User: The only cysteine of this Bacillaceae glutaredoxin domain-containing protein sits in a loop of the site that a nanobody is designed against.

The target is: MSKKDVLIYISSNCQRNNRLLDQLDEWDINYEKKNVTENPEYMKELQGKGIFGTPVTFIDGEPILGMQKSKLKHALGIGKQSFGKN

The starting nanobody, numbered sequentially along its chain, is: QVQLVESGGGLVQAGGSLRLSCAASESISSFYIMGWFRQAPGPEREFVATIQIGGGITYYRNSVKGRFTISRDNAKNTVYLQMNNMKPEDTAVYYCAALSDPNKMRESDFDYWGQGTQVTVSS

This is the structural model for those sequences.
């Protein structure tokens, strides 16, 4: 199983961002986060990519905008296989 | 049938200030992002400033940062653009825009646009 690079841009005081982080945690996904409220340079990074809001999840450099659960699951490979019992 | 109506445009001398208003026909809390774009004579409309309505998070084009301030008044269903220390390069038609889908965040994803208001900065 290849390791995916997961980077998420978030804003403080935004419940939608918190729900996304909770979902990634439930899926046991390791991710790096960049908070645009705490560091405006991170928003400049998004503007350079033509993106004007948060949350945005980059998986191996490819953006998924907002909280698109099905796209996130597909990109992360979650729920594709049944594994043996334990 | 959301309508956005800009006001406050006009002629201003370089170094002066203007405040644009964008009144929405419904509660702005139903939008995810509102913002201002501008078009000068030339091929491309450009981003000026956006505000994420739910958290009040603001974003600015680099050339206007420190001079322009976007804000909102939820009770009045209005977004503002305070433009200070204006320069001739700020001359453009300014458009208010709104984006309702929280899973979209690019310029092409904005669903609603105002008719525009002319801002002219003379030397």
């Amino acid at each position: 199983m290849s390791k995916k690079d997961v980077l998420i841009y978030i804003s403080s005081n935004c419940q939608r961002n918190n729900r996304l982080l909770d979902q990634l945690d439930e899926w046991d996904i390791n991710y790096e986060k960049k908070n645009v409220t705490e560091n405006p340079e991170y928003m400049k990074e998004l503007q350079g990519k033509g993106i004007f809001g948060t949350p945005v999840t980059f998986i191996d450099g490819e953006p998924i905008l907002g909280m698109q659960k099905s796209k996130l699951k597909h990109a992360l490979g979650i729920g594709k296989q049944s594994f043996g019992k334990n | 049938q959301v309508q956005l109506v800009e006001s406050g445009g006009g002629l201003v001398q370089a170094g002066g200030s203007l405040r644009l208003s964008c009144a929405a026909s419904e509660s702005i809390s139903s939008f995810y992002i509102m913002g201002w774009f501008r078009q000068a004579p030339g091929p491309e409309r450009e981003f000026v400033a956006t505000i994420q309505i739910g958290g009040g998070i603001t974003y600015y084009r680099n050339s206007v940062k420190g001079r322009f301030t976007i804000s909102r008044d939820n009770a009045k269903n209005t977004v503002y653009l305070q433009m200070n220390n204006m320069k001739p390069e700020d001359t453009a038609v300014y458009y208010c825009a709104a984006l309702s889908d929280p899973n979209k965040m690019r310029e092409s994803d904005f669903d609603y646009w105002g008719q525009g208001t002319q801002v002219t900065v003379s030397s």

How do they meet?

Model: Every structure and binding effect here is computed, not measured. The nanobody's three CDR loops and framework F47 gather around the target's I51–P55 loop, with CDR3 also reaching R16 and L65–Q68.

User: The first step is Y32S + M105W. Binder Y32 hydrogen-bonds to the target's T54 backbone. M105 lies against I51, G53, T54, P55 and L65, and pairs backbones with F52. What happens?

Model: It ranks lower, with no reliable pose. Serine probably cannot reach T54 and tryptophan may be too bulky, but either could be responsible.

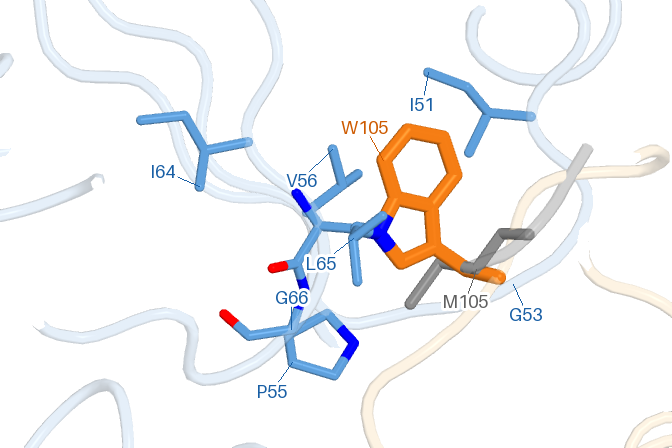
M105W near target I51, P55 and L65, with the old side chain gray, the new orange and target residues blue. These views use one predicted model apiece and draw its polar contacts as dashes; only those that persist from model to model count as bonds in the text.

User: What about I57S + M105E? Binder I57 rests on target S11, and M105 fills that mostly nonpolar patch.

Model: Predicted affinity is lower, and the placement is uncertain. Burying a charge at 105 could be costly, as could shrinking 57.

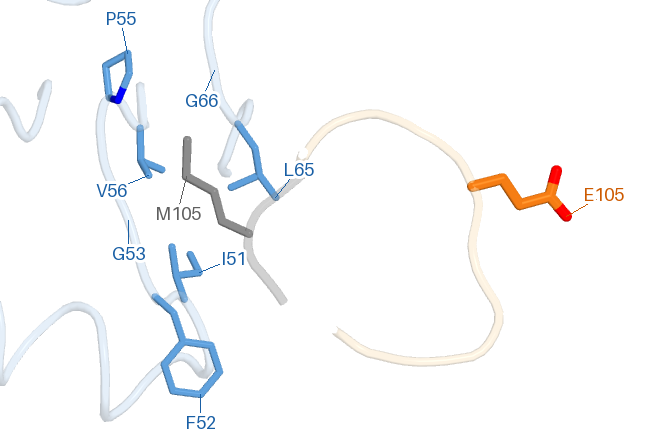
M105E, laid onto the earlier pose, near target I51, P55 and L65.

User: And N103W? Binder N103 hydrogen-bonds to the target's M67 backbone and touches Q68.

Model: The calculation disfavors it and settles on no pose. A large ring probably cannot reproduce the short amide's bond.

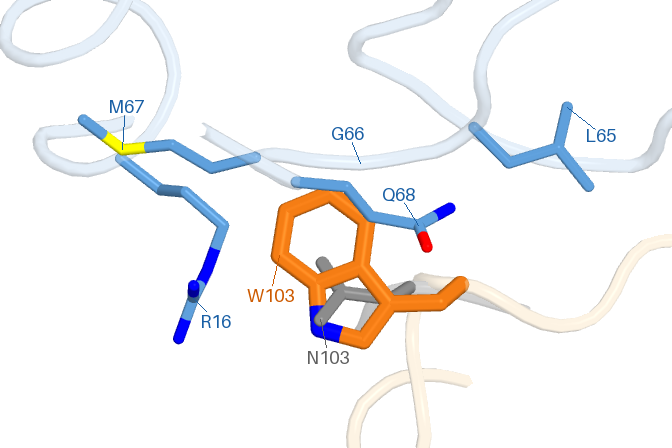
N103W, laid onto the earlier pose, near target R16, M67 and Q68.

User: Next is I33M + R106N. Binder I33 grazes target F52 and G53, while R106 bonds to the K49 backbone and leans on I51.

Model: This is a predicted loss, without a dependable pose. Asparagine may lack arginine's reach, though methionine could also contribute.

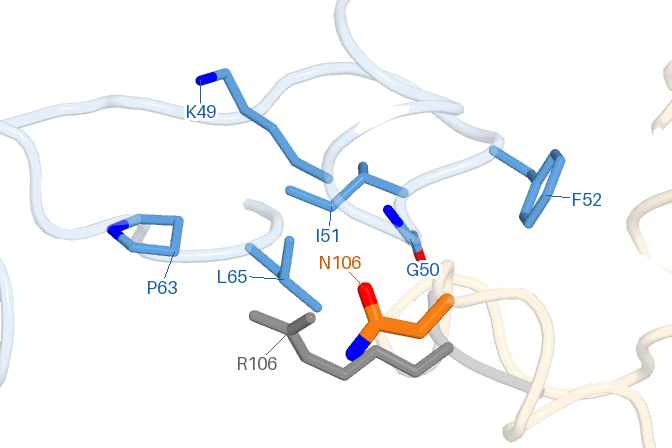
R106N near target K49, G50 and I51.

User: How does Y59H + N103R fare? Binder Y59 covers target M43 and G53, and N103 holds the M67 backbone.

Model: The modelled interaction gets weaker and the pose is unresolved. Arginine would bring positive charge near target R16, and histidine offers M43 less nonpolar surface. Either might hurt.

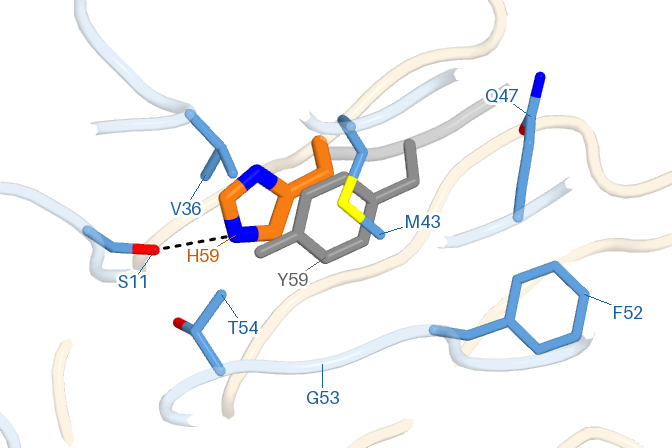
Y59H near target M43, Q47 and G53.

User: What if N103M replaces that amide beside target M67 and Q68?

Model: It ranks lower, again without a trustworthy pose. Methionine is flexible, but presumably cannot supply the hydrogen bond.

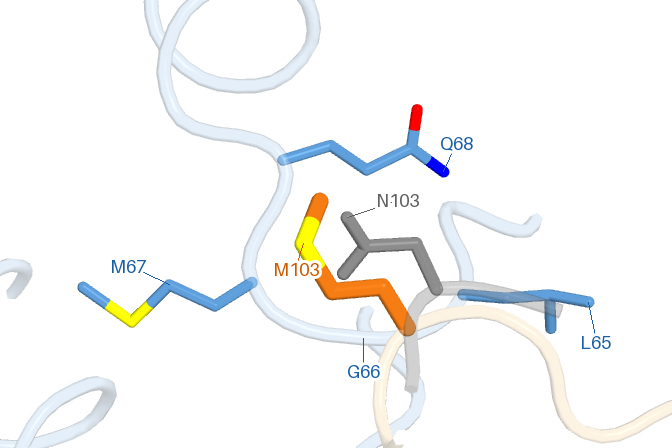
N103M near target M67 and Q68.

User: And I33P + R106N, changing the light touch on target F52 and G53 and the bond to K49?

Model: Predicted affinity is lower, with no clear placement. Proline may distort CDR1. Both losing pairs share R106N, which makes it a suspect, but it is never tested alone.

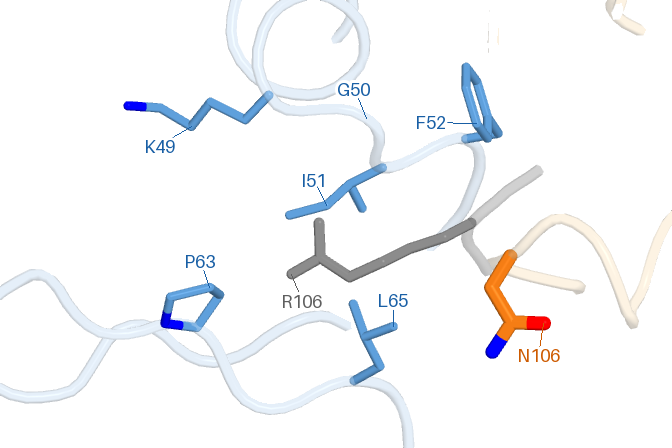
R106N near target K49, I51 and L65.

User: Then N103V, at the position bonded to the target's M67 backbone?

Model: It is disfavored by the calculation, and no firm pose emerges. Valine is close to asparagine in size, which suggests polarity matters here. The start remains the best design so far.

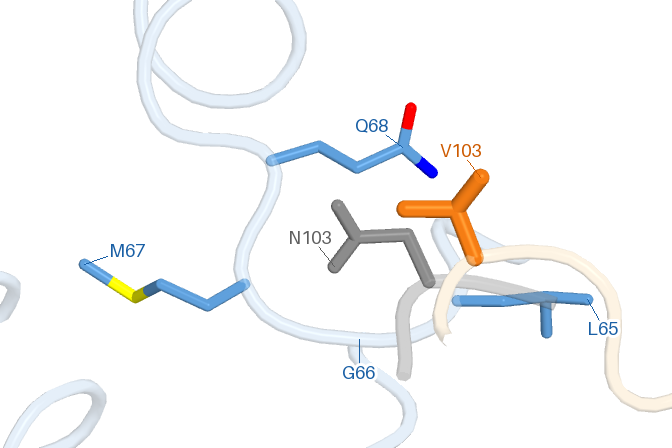
N103V near target G66, M67 and Q68.

User: What does G54D do? Binder G54, in CDR2, has no lasting target contact.

Model: It brings a large predicted gain and becomes the best design so far. D54 sits against target C14, just before the helix carrying Q15 and R16. A helix start exposes backbone NH groups and partial positive charge, which likely suits a carboxylate.

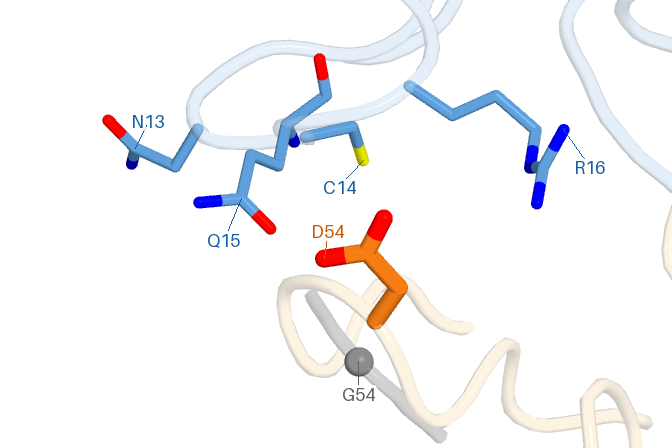
G54D near target C14, Q15 and R16.

User: With D54 kept, what about Q52Y? Binder Q52 hydrogen-bonds to both the backbone and side chain of target T54.

Model: The modelled interaction gets much weaker, and no convincing pose remains. A rigid ring probably cannot fit where glutamine's amide meets T54.

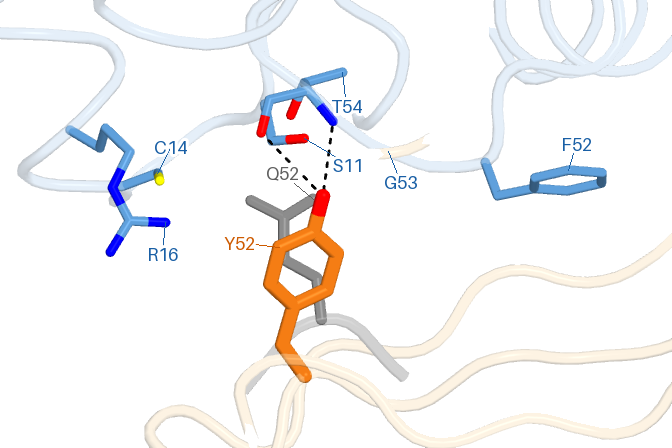
Q52Y near target F52, G53 and T54.

User: And D54I, replacing the aspartate against target C14?

Model: It ranks far lower. I54 makes no consistent contact, and Q52 loses its bond to the T54 backbone. Binder N103 gains a bond to R16 and R106 contacts I51 and L65, without compensating. This spot seems to need aspartate's chemistry more than mere bulk, so D54 stays.

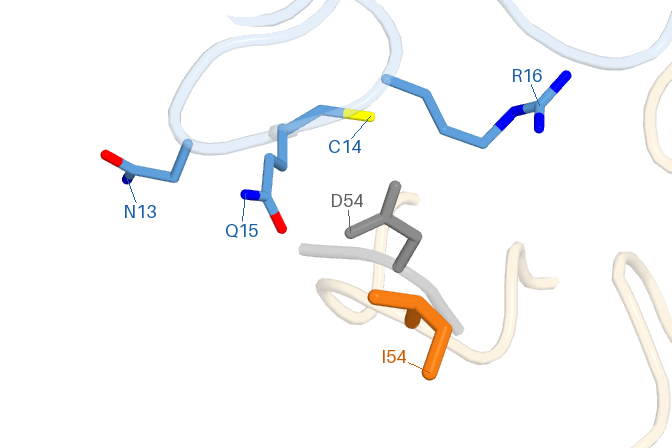
D54I near target C14, Q15 and R16.

User: What about I57L, where isoleucine touches target S11?

Model: Predicted affinity is higher, making this the best design so far. L57 keeps S11 and adds V36 and M43. Leucine branches farther from the backbone, which apparently lets it reach those nonpolar side chains.

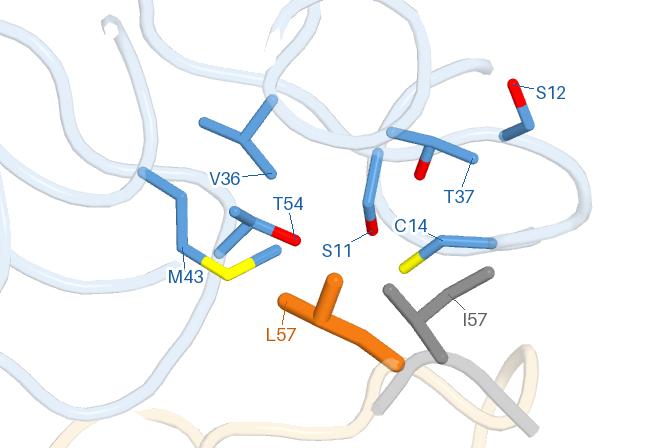
I57L near target S11, V36 and M43.

User: Next comes N103D + M105L. N103 holds target M67 and Q68, while M105 spans I51, G53–P55 and L65 and pairs backbones with F52.

Model: The calculation favors the pair, and both mutations carry forward. D103 keeps the M67 bond, adds a salt bridge to R16, and bonds through its backbone to Q68. L105 retains F52, G53, T54 and L65 but gives up I51 and P55. Binder D54 also gains contact with Q15.

Aspartate preserves asparagine's shape while complementing R16, a plausible advantage over the earlier replacements. Still, neither mutation is isolated.

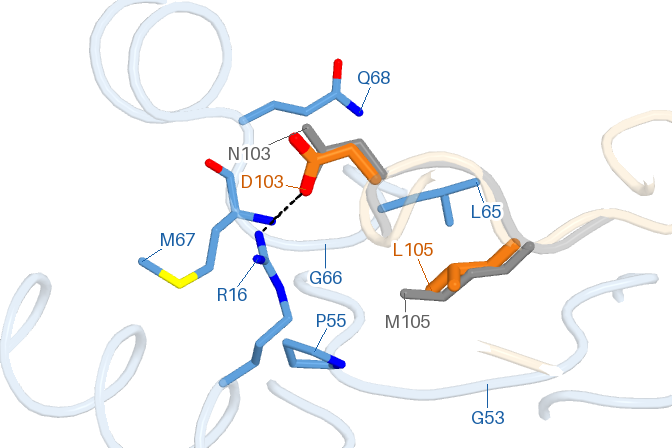
N103D + M105L near target R16, P55, L65 and M67.

User: How about T50L + Q52Y? Binder T50 touches target F52, and Q52 bonds to T54.

Model: It is a large predicted loss, with the pose undetermined. Q52Y already does similar damage alone, so this says little about leucine at 50.

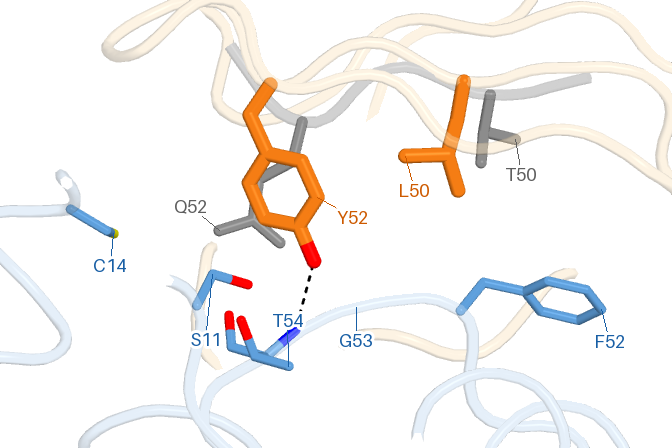
T50L + Q52Y near target F52, G53 and T54.

User: And G55S? Binder G55 only brushes target S12, N13 and C14.

Model: Predicted affinity is much lower. S55 settles against C14, while neighboring D54 loses its contacts with C14 and Q15, including a hydrogen bond to the Q15 backbone. Glycine probably provides the room or backbone shape that positions D54.

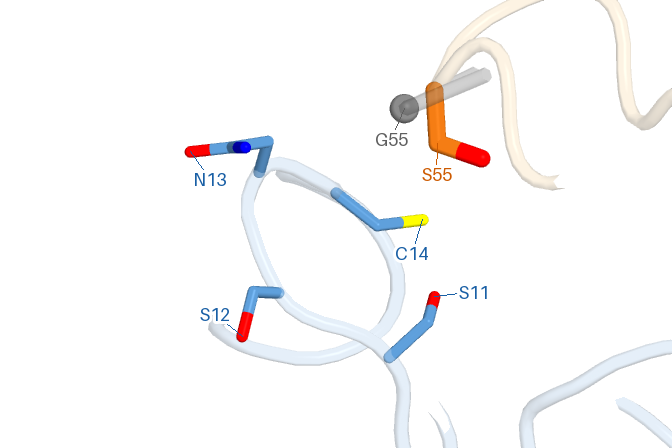
G55S near target S12, N13 and C14.

User: What of Y59I + E107L? Binder Y59 now lies against target M43 and Q47, and E107 against F52.

Model: The modelled interaction gets stronger, giving a new best design so far. I59 keeps M43 and Q47 and adds F52, which L107 also touches. R106 gains a bond to the G50 backbone. Binder I33 and T50 leave F52, and D103 loses its backbone bond to Q68. Aliphatic side chains plausibly suit the F52 ring, though the credit cannot be divided.

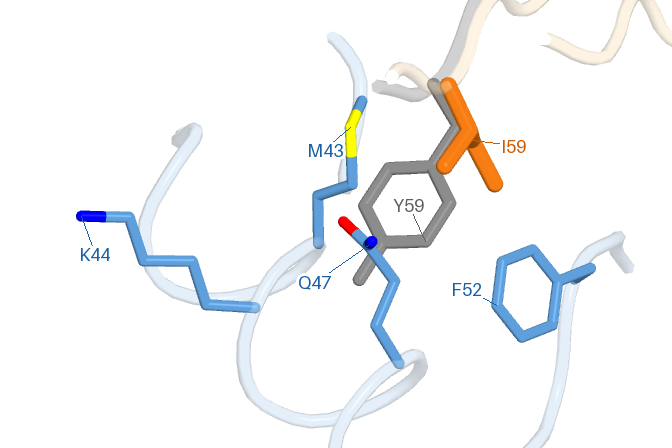
Y59I near target M43, Q47 and F52.

User: From there, what about Q52H + R106F? Q52 bonds to target T54, and R106 to the K49 and G50 backbones.

Model: The pair is strongly disfavored by the calculation. H52 keeps the bond to the T54 backbone but not to its side chain. F106 rests on G50, I51 and L65 without arginine's hydrogen bonds. Binder D54 also loses Q15, and I59 loses Q47. The added nonpolar contact apparently cannot repay the lost bonds, but either mutation could dominate.

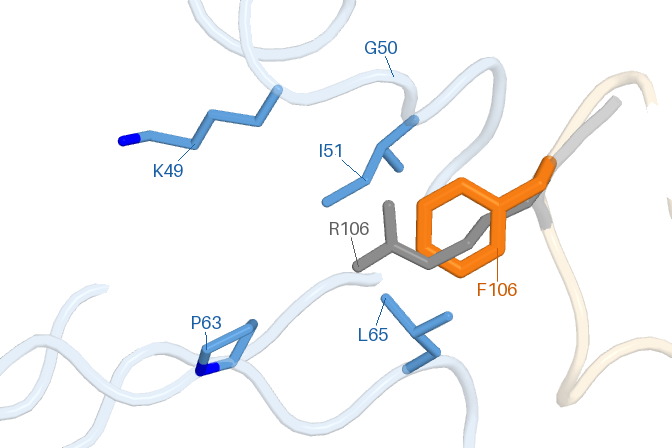
R106F near target G50, I51 and L65.

User: What does Q52T do in place of the glutamine bonded to target T54?

Model: It ranks far lower. T52 merely skims F52 and G53, probably being too short to reach T54. Binder L105 picks up I51, but D54 loses Q15, L57 loses S11, and D103 loses its salt bridge with R16.

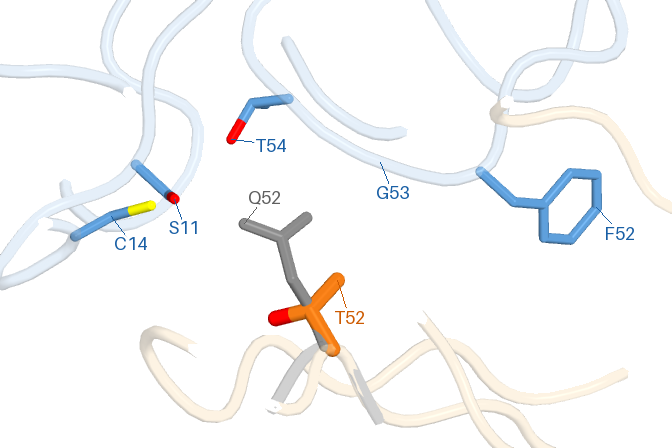
Q52T near target F52, G53 and T54.

User: And Q52S, at that same contact with target T54?

Model: The predicted loss is large. S52 has no stable contact, and again D54 loses Q15 and L57 loses S11. Glutamine's length and amide together seem to hold CDR2 in place.

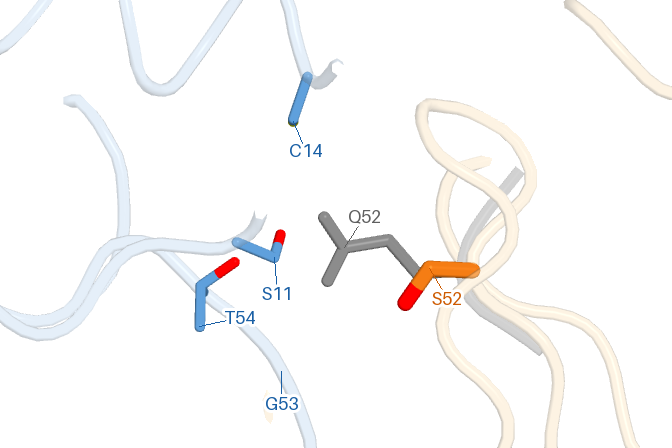
Q52S near target S11, G53 and T54.

User: Which design comes out best overall?

Model: The one carrying G54D + I57L + Y59I + N103D + M105L + E107L. It ranks far higher than the start, and its interface is confidently predicted.

Its sequence is: QVQLVESGGGLVQAGGSLRLSCAASESISSFYIMGWFRQAPGPEREFVATIQIDGGLTIYRNSVKGRFTISRDNAKNTVYLQMNNMKPEDTAVYYCAALSDPDKLRLSDFDYWGQGTQVTVSS

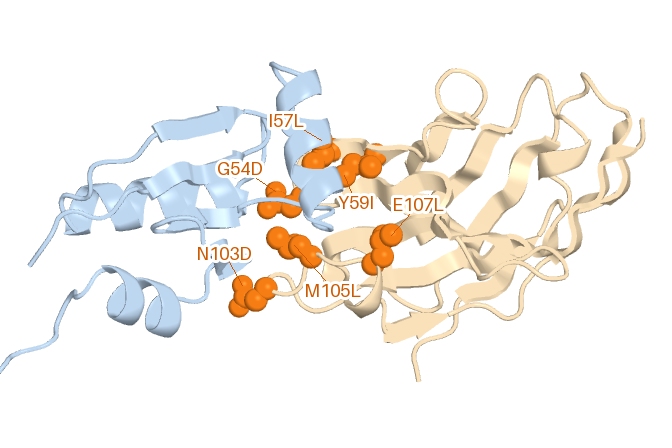
The whole final complex, with the target pale blue, the binder pale orange and side chains that differ from the start as orange spheres.

User: So what does this target want from a binder?

Model: The predictions favor precise polar contacts flanked by nonpolar ones. Binder Q52 bonds to target T54, whose backbone also engages Y32. D54 meets C14 and bonds to the Q15 and R16 backbones, with glycine beside it at 55. Position 103 suits a short polar side chain, in the best design an aspartate linking R16 and M67. R106 reaches the K49 and G50 backbones.

For nonpolar contact, the predictions favor leucine at 57 against V36 and M43. On the evidence of paired mutations, they also favor I59 and L107, which join F47 around target F52, and L105 against G53, T54 and L65.

They disfavor rings or short side chains at 52, isoleucine at 54, serine at 55, and nonpolar residues at 103. Tryptophan or glutamate at 105, arginine at 103 and replacements for R106 also look unfavorable, though each is seen only alongside another mutation.